# Substitutions in a minibinder against an HK97 gp10 family phage protein

Our target is an HK97 gp10 family phage protein: MSVKIEGIDSVRRVLSDLLPSEARLLTRQTTKDVAQAIVDQATPLMPVDQGDLVRSTKARQEKDKDGVGQASVRVEKRAFYWRFLEYGDGPDGIEYAFFARARELVMSNIDEVATRAFVRRLAARIQKVAGR

We start from this minibinder: HIEILMKLSIPIKDLLELLKEAKEVFEELEKKNGGDISDEEIIKIIKKIAKSHFSKMIAKNDEEEKKQ

The predicted pose of the binder on its target:
Amino acid sequence: MSVKIEGIDSVRRVLSDLLPSEARLLTRQTTKDVAQAIVDQATPLMPVDQGDLVRSTKARQEKDKDGVGQASVRVEKRAFYWRFLEYGDGPDGIEYAFFARARELVMSNIDEVATRAFVRRLAARIQKVAGR
Amino acid sequence: HIEILMKLSIPIKDLLELLKEAKEVFEELEKKNGGDISDEEIIKIIKKIAKSHFSKMIAKNDEEEKKQ
């Protein structure tokens, strides 16, 4: 994904004028983007015919707790059967392990994943300010 | 009914430190270069600063889990 910055002056203005509430929002968005990366890694590993599972797997922003931005990976009730597919207890006996593998892929590289998400969010904010 | 598979956390204070460092770095670069820096170089600098801070955040999380 390409990231555009509108020159150093726009970066300096955004960084100089950033309110604490905006920094909290950026933290929350970055945290959710990391959770979304896990979802994005998991969905290609799901059985091809499980569109409901793909649509039911979500990254969600959680309430902040004591100055800590929080997000989660969730599965909606419609796809409650995901456990049988994940662990190999389904009709085909195949252990798909889509969440286990996705978690490992993202968490083993979490600094890079978080950095990419943060930079994308910061760049988007800079562009919004510059485009006024 | 929703099942939570995992929670991810980023301390807001650590991100504020990241932003403070980025501000200081770009203020110094602007003084020296007059703002003649390409968007590609700006992105590389931001990525370097951010990665350093996120690496430290991850190391702290591992340490906290061991103390449980």
């Amino acid at each position: 994904m390409s990231v555009k910055i509108e020159g150093i002056d726009s970066v300096r203005r955004v960084l100089s004028d950033l309110l604490p509430s905006e920094a909290r929002l950026l933290t929350r968005q970055t945290t959710k983007d990391v959770a979304q990366a896990i979802v994005d890694q998991a969905t290609p590993l799901m059985p091809v015919d499980q569109g409901d599972l793909v649509r039911s797997t979500k990254a969600r922003q959680e309430k902040d707790k004591d100055g800590v931005g929080q997000a989660s990976v969730r599965v909606e009730k419609r796809a409650f059967y995901w456990r049988f597919l994940e662990y190999g207890d389904g009709p085909d006996g195949i252990e798909y392990a889509f969440f286990a593998r996705a978690r490992e892929l993202v968490m083993s590289n979490i600094d890079e994943v978080a950095t990419r998400a943060f930079v994308r969010r910061l760049a988007a904010r800079i562009q919004k300010v510059a485009g006024r | 009914h929703i099942e939570i598979l995992m929670k991810l956390s980023i301390p807001i204070k650590d991100l504020l430190e990241l932003l403070k460092e980025a501000k200081e770095v770009f203020e110094e670069l602007e003084k020296k270069n007059g703002g003649d820096i390409s968007d590609e170089e700006i992105i590389k600098i931001i990525k370097k600063i951010a990665k350093s801070h996120f690496s430290k955040m991850i190391a702290k999380n591992d340490e906290e889990e061991k103390k449980q």

Every structure and outcome here comes from prediction, and none has been measured.

## L19Q, E30D and I43L

Applied to this binder, L19Q, E30D and I43L are predicted to be highly detrimental to binding. In the parent, our best design so far, Leu19 rests against target Leu18, Glu30 forms a salt bridge with target Arg12, and Ile43 meets target Val3 and Ile5. The mutant cannot be placed reliably on the target. A polar glutamine at a hydrophobic contact is a plausible cause, but we cannot separate the three substitutions.

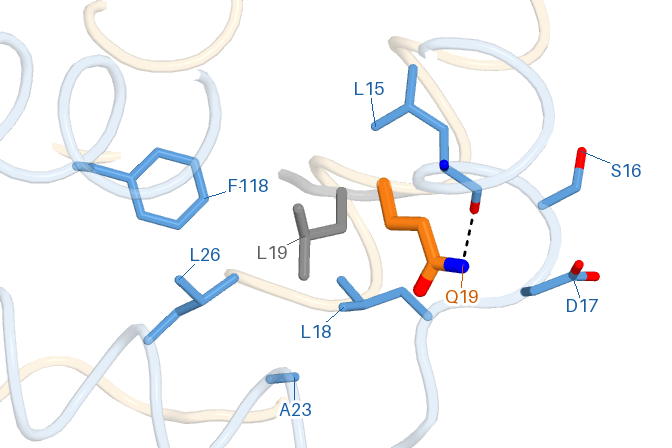
L19Q near target Leu15, Leu18 and Phe118, with the old side chain gray, the new one orange and target residues blue. Only one of the repeated predictions is pictured each time, with dashes for its possible hydrogen bonds; the description keeps to bonds found in a majority of the models.

## L8Q, E30D and K47R

For the L8Q, E30D and K47R mutant, the predicted affinity declines. Leu8, on the binder's strand, lies against target Val34, Ala35 and Met107. Glutamine keeps the backbone hydrogen bond to target Ala71 but trades Ala35 and Met107 for Ile38. Binder Asp30 preserves the salt bridge, while Arg47 only grazes target Thr115 and Val119, where lysine packed. Poorer packing at either 8 or 47 could be responsible.

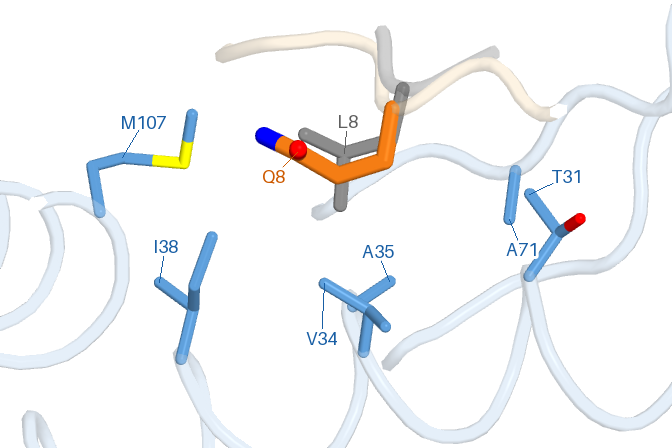
L8Q with target Val34, Ala35, Ile38 and Met107.

## F54L

It would seem that F54L leaves the modelled affinity lower. From the binder's second helix, Phe54 spans target Thr30, Ala114, Thr115 and Phe118. Leucine retains only Ala114 and Thr115. Both side chains are hydrophobic, so we might infer that this site needs the reach and broad face of the ring.

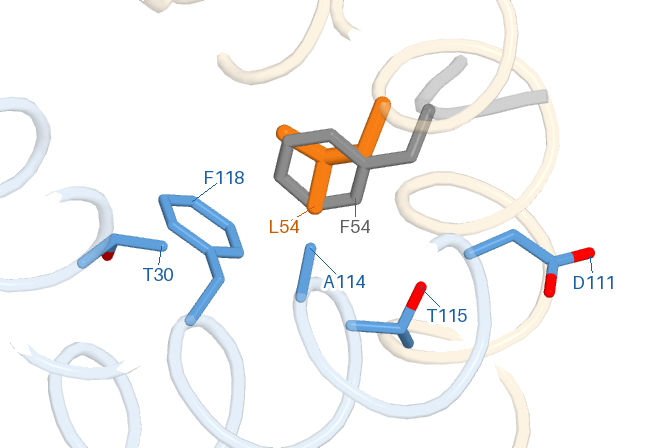
F54L with target Thr30, Ala114, Thr115 and Phe118.

## I10V, A22G and E27A

When I10V, A22G and E27A are applied, predicted binding weakens. Binder Ile10 covers target Thr27, Thr30 and Thr31 and makes a backbone hydrogen bond to Gly69. Valine, one carbon smaller, keeps just Thr27. Binder positions 22 and 27 lose their faint contacts with target Leu15 and Arg12. The trimmed strand residue is a reasonable suspect, although glycine could also destabilize the binder's first helix.

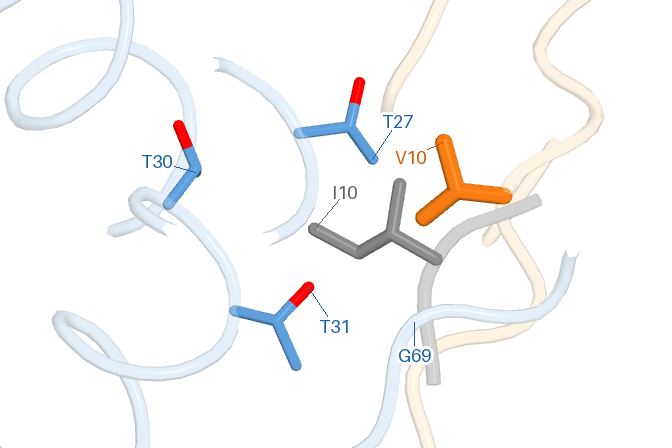
I10V with target Thr27, Thr30, Thr31 and Gly69.

## L18Y

On this prediction, L18Y would make binding much weaker. The binder's Leu18 sits against target Phe118, and with tyrosine there, no trustworthy complex emerges. Perhaps the larger ring and its hydroxyl cannot fit this hydrophobic spot, but we have no dependable structure in which to check.

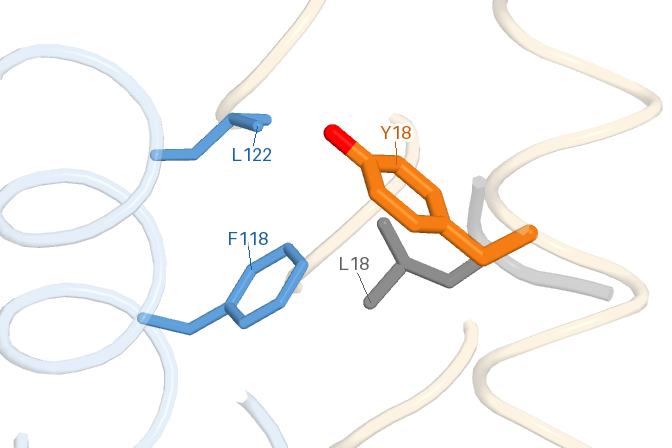
L18Y with target Phe118 and Leu122.

## L19Y

Our model estimates that L19Y greatly diminishes binding. Binder Leu19 normally contacts the target's Leu18, and again the mutant's position on the target is uncertain. This time the substitution at 19 acts alone. Together with the earlier glutamine mutant, it suggests a site that tolerates bulk or polarity poorly.

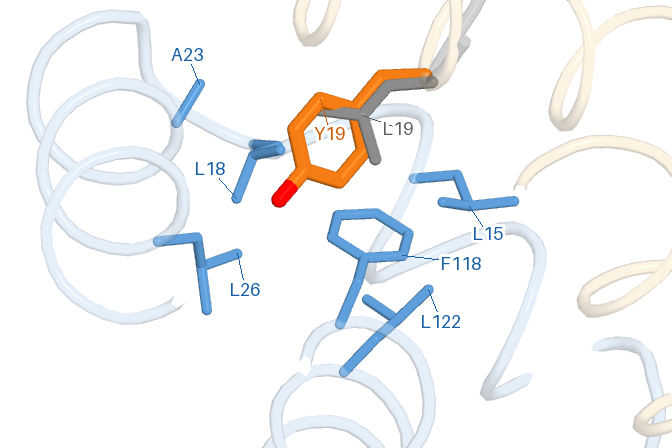
L19Y with target Leu15, Leu18, Leu26 and Phe118.

## L19I

Applied to this binder, L19I is predicted to be detrimental to binding, though less severely than tyrosine. Isoleucine keeps the contact with target Leu18 and even adds target Leu15, so the contacts do not explain the decline. Isoleucine branches close to the backbone and suits a helix less well, so leucine's particular shape may matter.

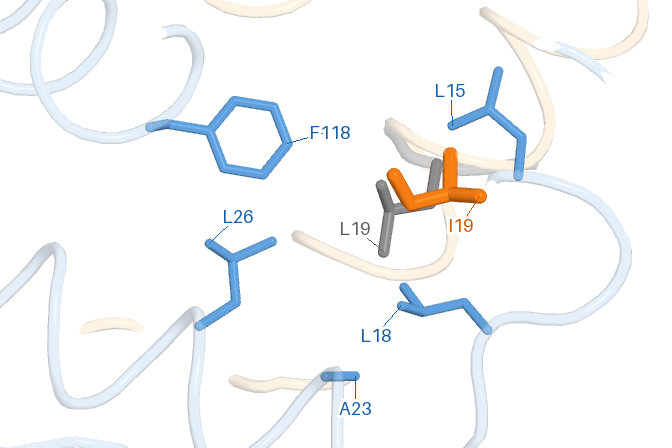
L19I with target Leu15, Leu18 and Leu26.

## K13H

For the K13H mutant, the computed affinity falls. Lysine and histidine alike merely brush target Gly67. Elsewhere, binder Ser9 loses its hydrogen bond to target Gln70, but nothing at the substituted position clearly accounts for the result.

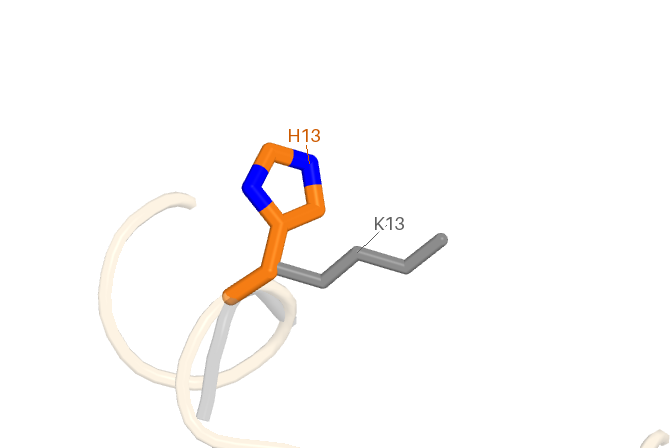
K13H, with no target residue near enough to draw.

## E3R

It would seem that E3R leaves the predicted affinity about where it was. Binder Glu3 makes a salt bridge with target Arg83, a hydrogen bond to Trp82 and a backbone bond to Val75. Arginine gives these up and only skims the target's strand, so they appear dispensable. The binder's Ser9 bond disappears here too, which makes it a weak explanation for the K13H result. We keep the parent.

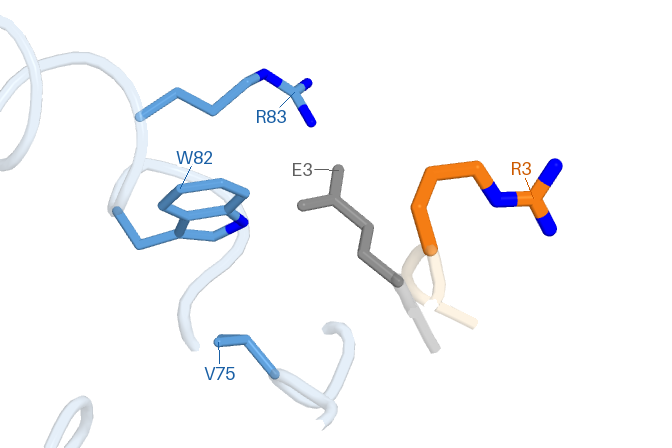
E3R with target Val75, Trp82 and Arg83.

## K7R

When K7R is applied, modelled binding persists essentially unchanged. Binder Lys7 lightly touches target Ala71 and Ser72. Arginine extends toward target Glu62 and Gln70, but just as lightly, and forms no salt bridge. One long, positive side chain seems as good as the other, and lysine stays.

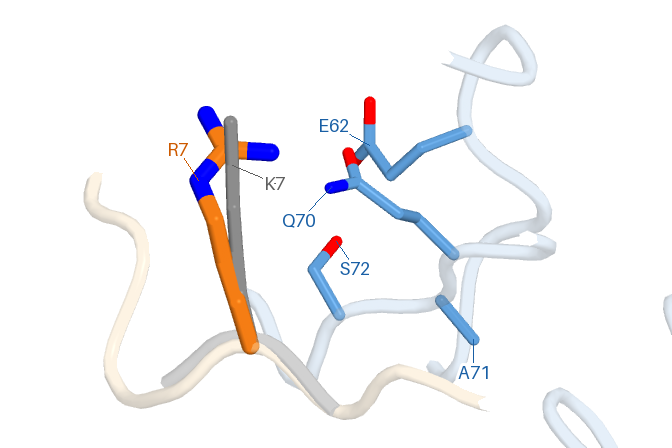
K7R with target Glu62, Gln70, Ala71 and Ser72.

## I4F, F26L and E30Y

On this prediction, I4F, F26L and E30Y together would make binding stronger. On the binder's strand, Phe4 adds target Ser72 to the existing Arg74 contact. Binder Leu26 meets target Ile8 and Val11, as phenylalanine did. Binder Tyr30 lies against target Ile8 and Arg12, removing a negative charge that sat near target Asp9.

Notice that the salt bridge to target Arg12 passes from binder position 30 to Glu27. Broader packing and less repulsion may both help, though no single substitution can take the credit. All three go into the new parent.

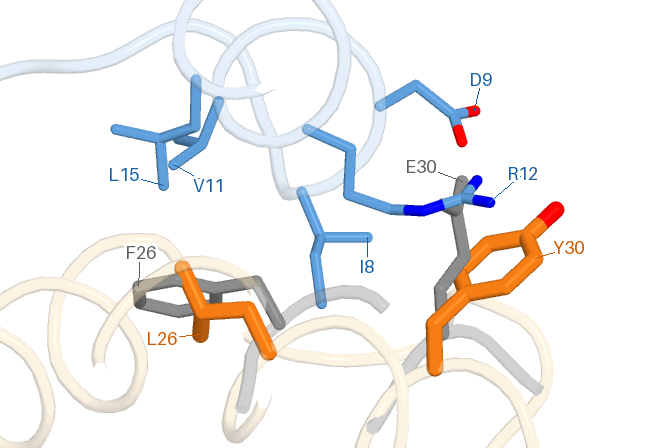
E30Y and F26L with target Ile8, Asp9, Val11 and Arg12.

## K7Y, L8Y and Y30D

Our model estimates that K7Y, L8Y and Y30D diminish binding. Binder Tyr7 settles against target Glu62 and Ser72. Binder Tyr8 keeps target Val34 and Met107 but exchanges Ala35 and Ile38 for Thr31 and Ile110. Binder Asp30 lets go of target Arg12, and Glu27 loses its salt bridge as well. Both mutants that replace Leu8 also carry Asp30, so we cannot tell which position matters more.

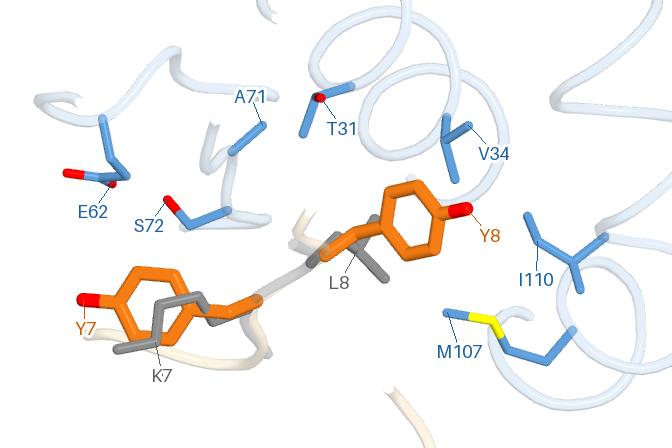
L8Y and K7Y with target Thr31, Val34, Glu62, Ser72 and Met107.

## I12H

Applied to this binder, I12H is predicted to be beneficial for binding. Ile12, at the start of the binder's first helix, contacts target Arg24, Thr27 and Gly67, with a backbone hydrogen bond to the glycine. Histidine keeps all of this, reaches target Asp64 and Val68, and hydrogen-bonds to Thr27 and Asp64. The site is largely polar, so a ring that can both pack and hydrogen-bond probably suits it better. His12 is carried forward.

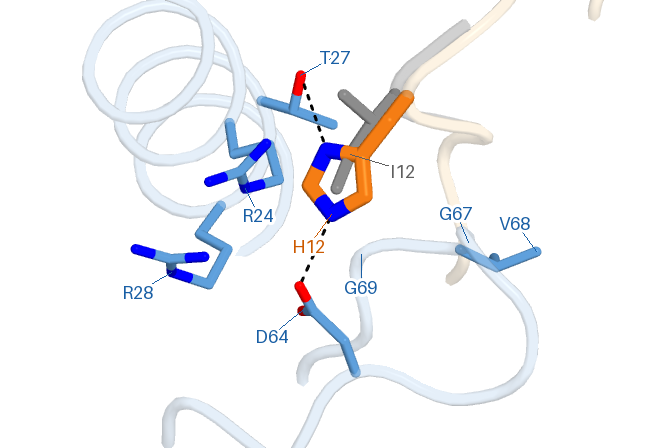
I12H with target Arg24, Thr27, Asp64, Gly67 and Val68.

## I43L

For the I43L mutant, the predicted affinity holds steady. In the current parent, Ile43 touches target Val3, Ile5 and Val119, and leucine keeps the first two. Either isomer seems adequate, so we retain isoleucine. This also hints that I43L was not the main trouble in our first mutant, although the parent has since changed.

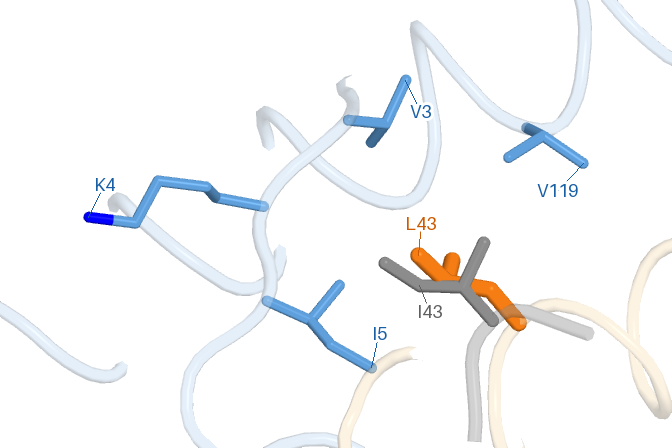
I43L with target Val3, Ile5 and Val119.

## E65H

It would seem that E65H leaves the computed affinity much as it was. Position 65 lies near the end of the binder's second helix, where neither glutamate nor histidine makes lasting contact with the target. That fits a neutral result, and the parent stands.

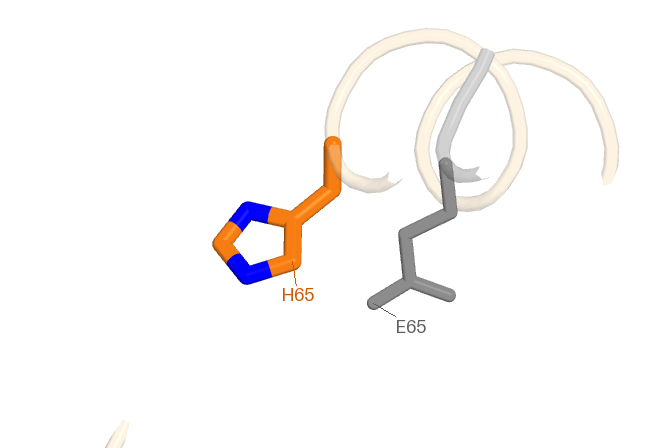
E65H, with no target residue close enough to show.

## I58F

When I58F is applied, predicted binding strengthens. Binder Ile58 contacts target Ile110, while phenylalanine covers both Ile110 and Ala114. Binder Met6 also picks up target Met107. The larger ring probably buries more of this hydrophobic helix surface, next to the patch covered by binder Phe54. We keep Phe58.

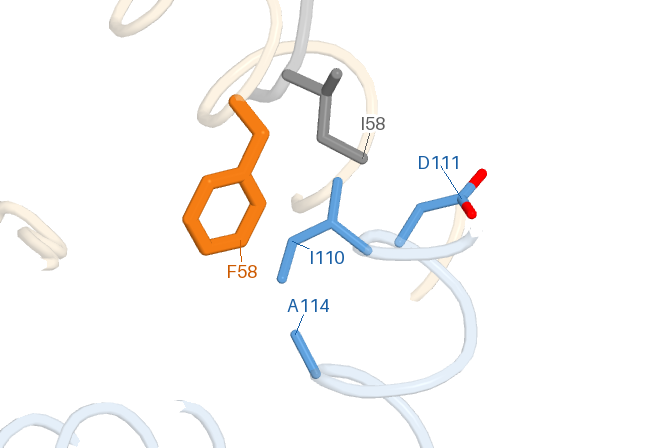
I58F with target Ile110, Asp111 and Ala114.

## The final design

The best design overall carries I4F, I12H, F26L, E30Y and I58F: HIEFLMKLSIPHKDLLELLKEAKEVLEELYKKNGGDISDEEIIKIIKKIAKSHFSKMFAKNDEEEKKQ

It is predicted to bind far better than the starting design, and its interface is modelled with confidence.

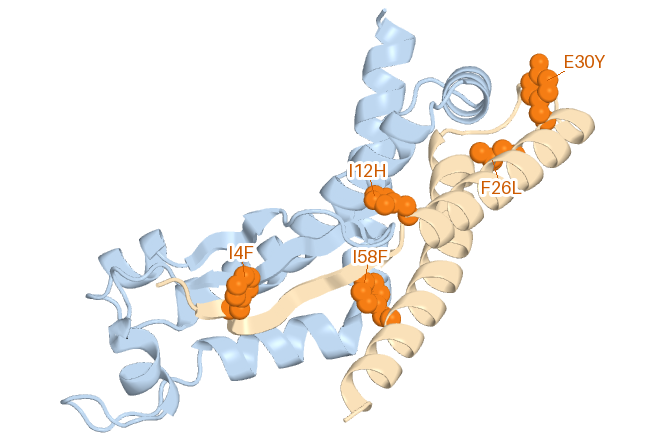
The whole final complex, with the target pale blue, the binder pale orange and side chains that differ from the start as orange spheres.

## What this target wants from a binder

The predictions favor a binder strand that pairs with the target's backbone at Gly69, Ala71 and Val73. Its hydrophobic Leu5, Met6, Leu8 and Ile10 cover target residues including Phe99, Ile38, Val34 and Thr30. Just beyond it, they favor histidine at binder position 12, hydrogen-bonded to target Thr27 and Asp64.

On the binder's first helix, they favor leucine at 18 and 19, near target Phe118. Binder Tyr30 against target Ile8 and Arg12, with Glu27 supplying the salt bridge, is favored as part of a set with Phe4 and Leu26. On the second helix, they favor aromatic rings at 54 and 58, over the target's surface from Ile110 to Phe118. Binder positions 3, 7, 43 and 65 tolerate the single substitutions tried.

The predictions argue against tyrosine at binder position 18 or 19, isoleucine at 19, histidine at 13 and shrinking Phe54 to leucine. More tentatively, because these came only in combinations, they argue against replacing Leu8, shortening Ile10, or putting glutamine at 19 or aspartate at 30.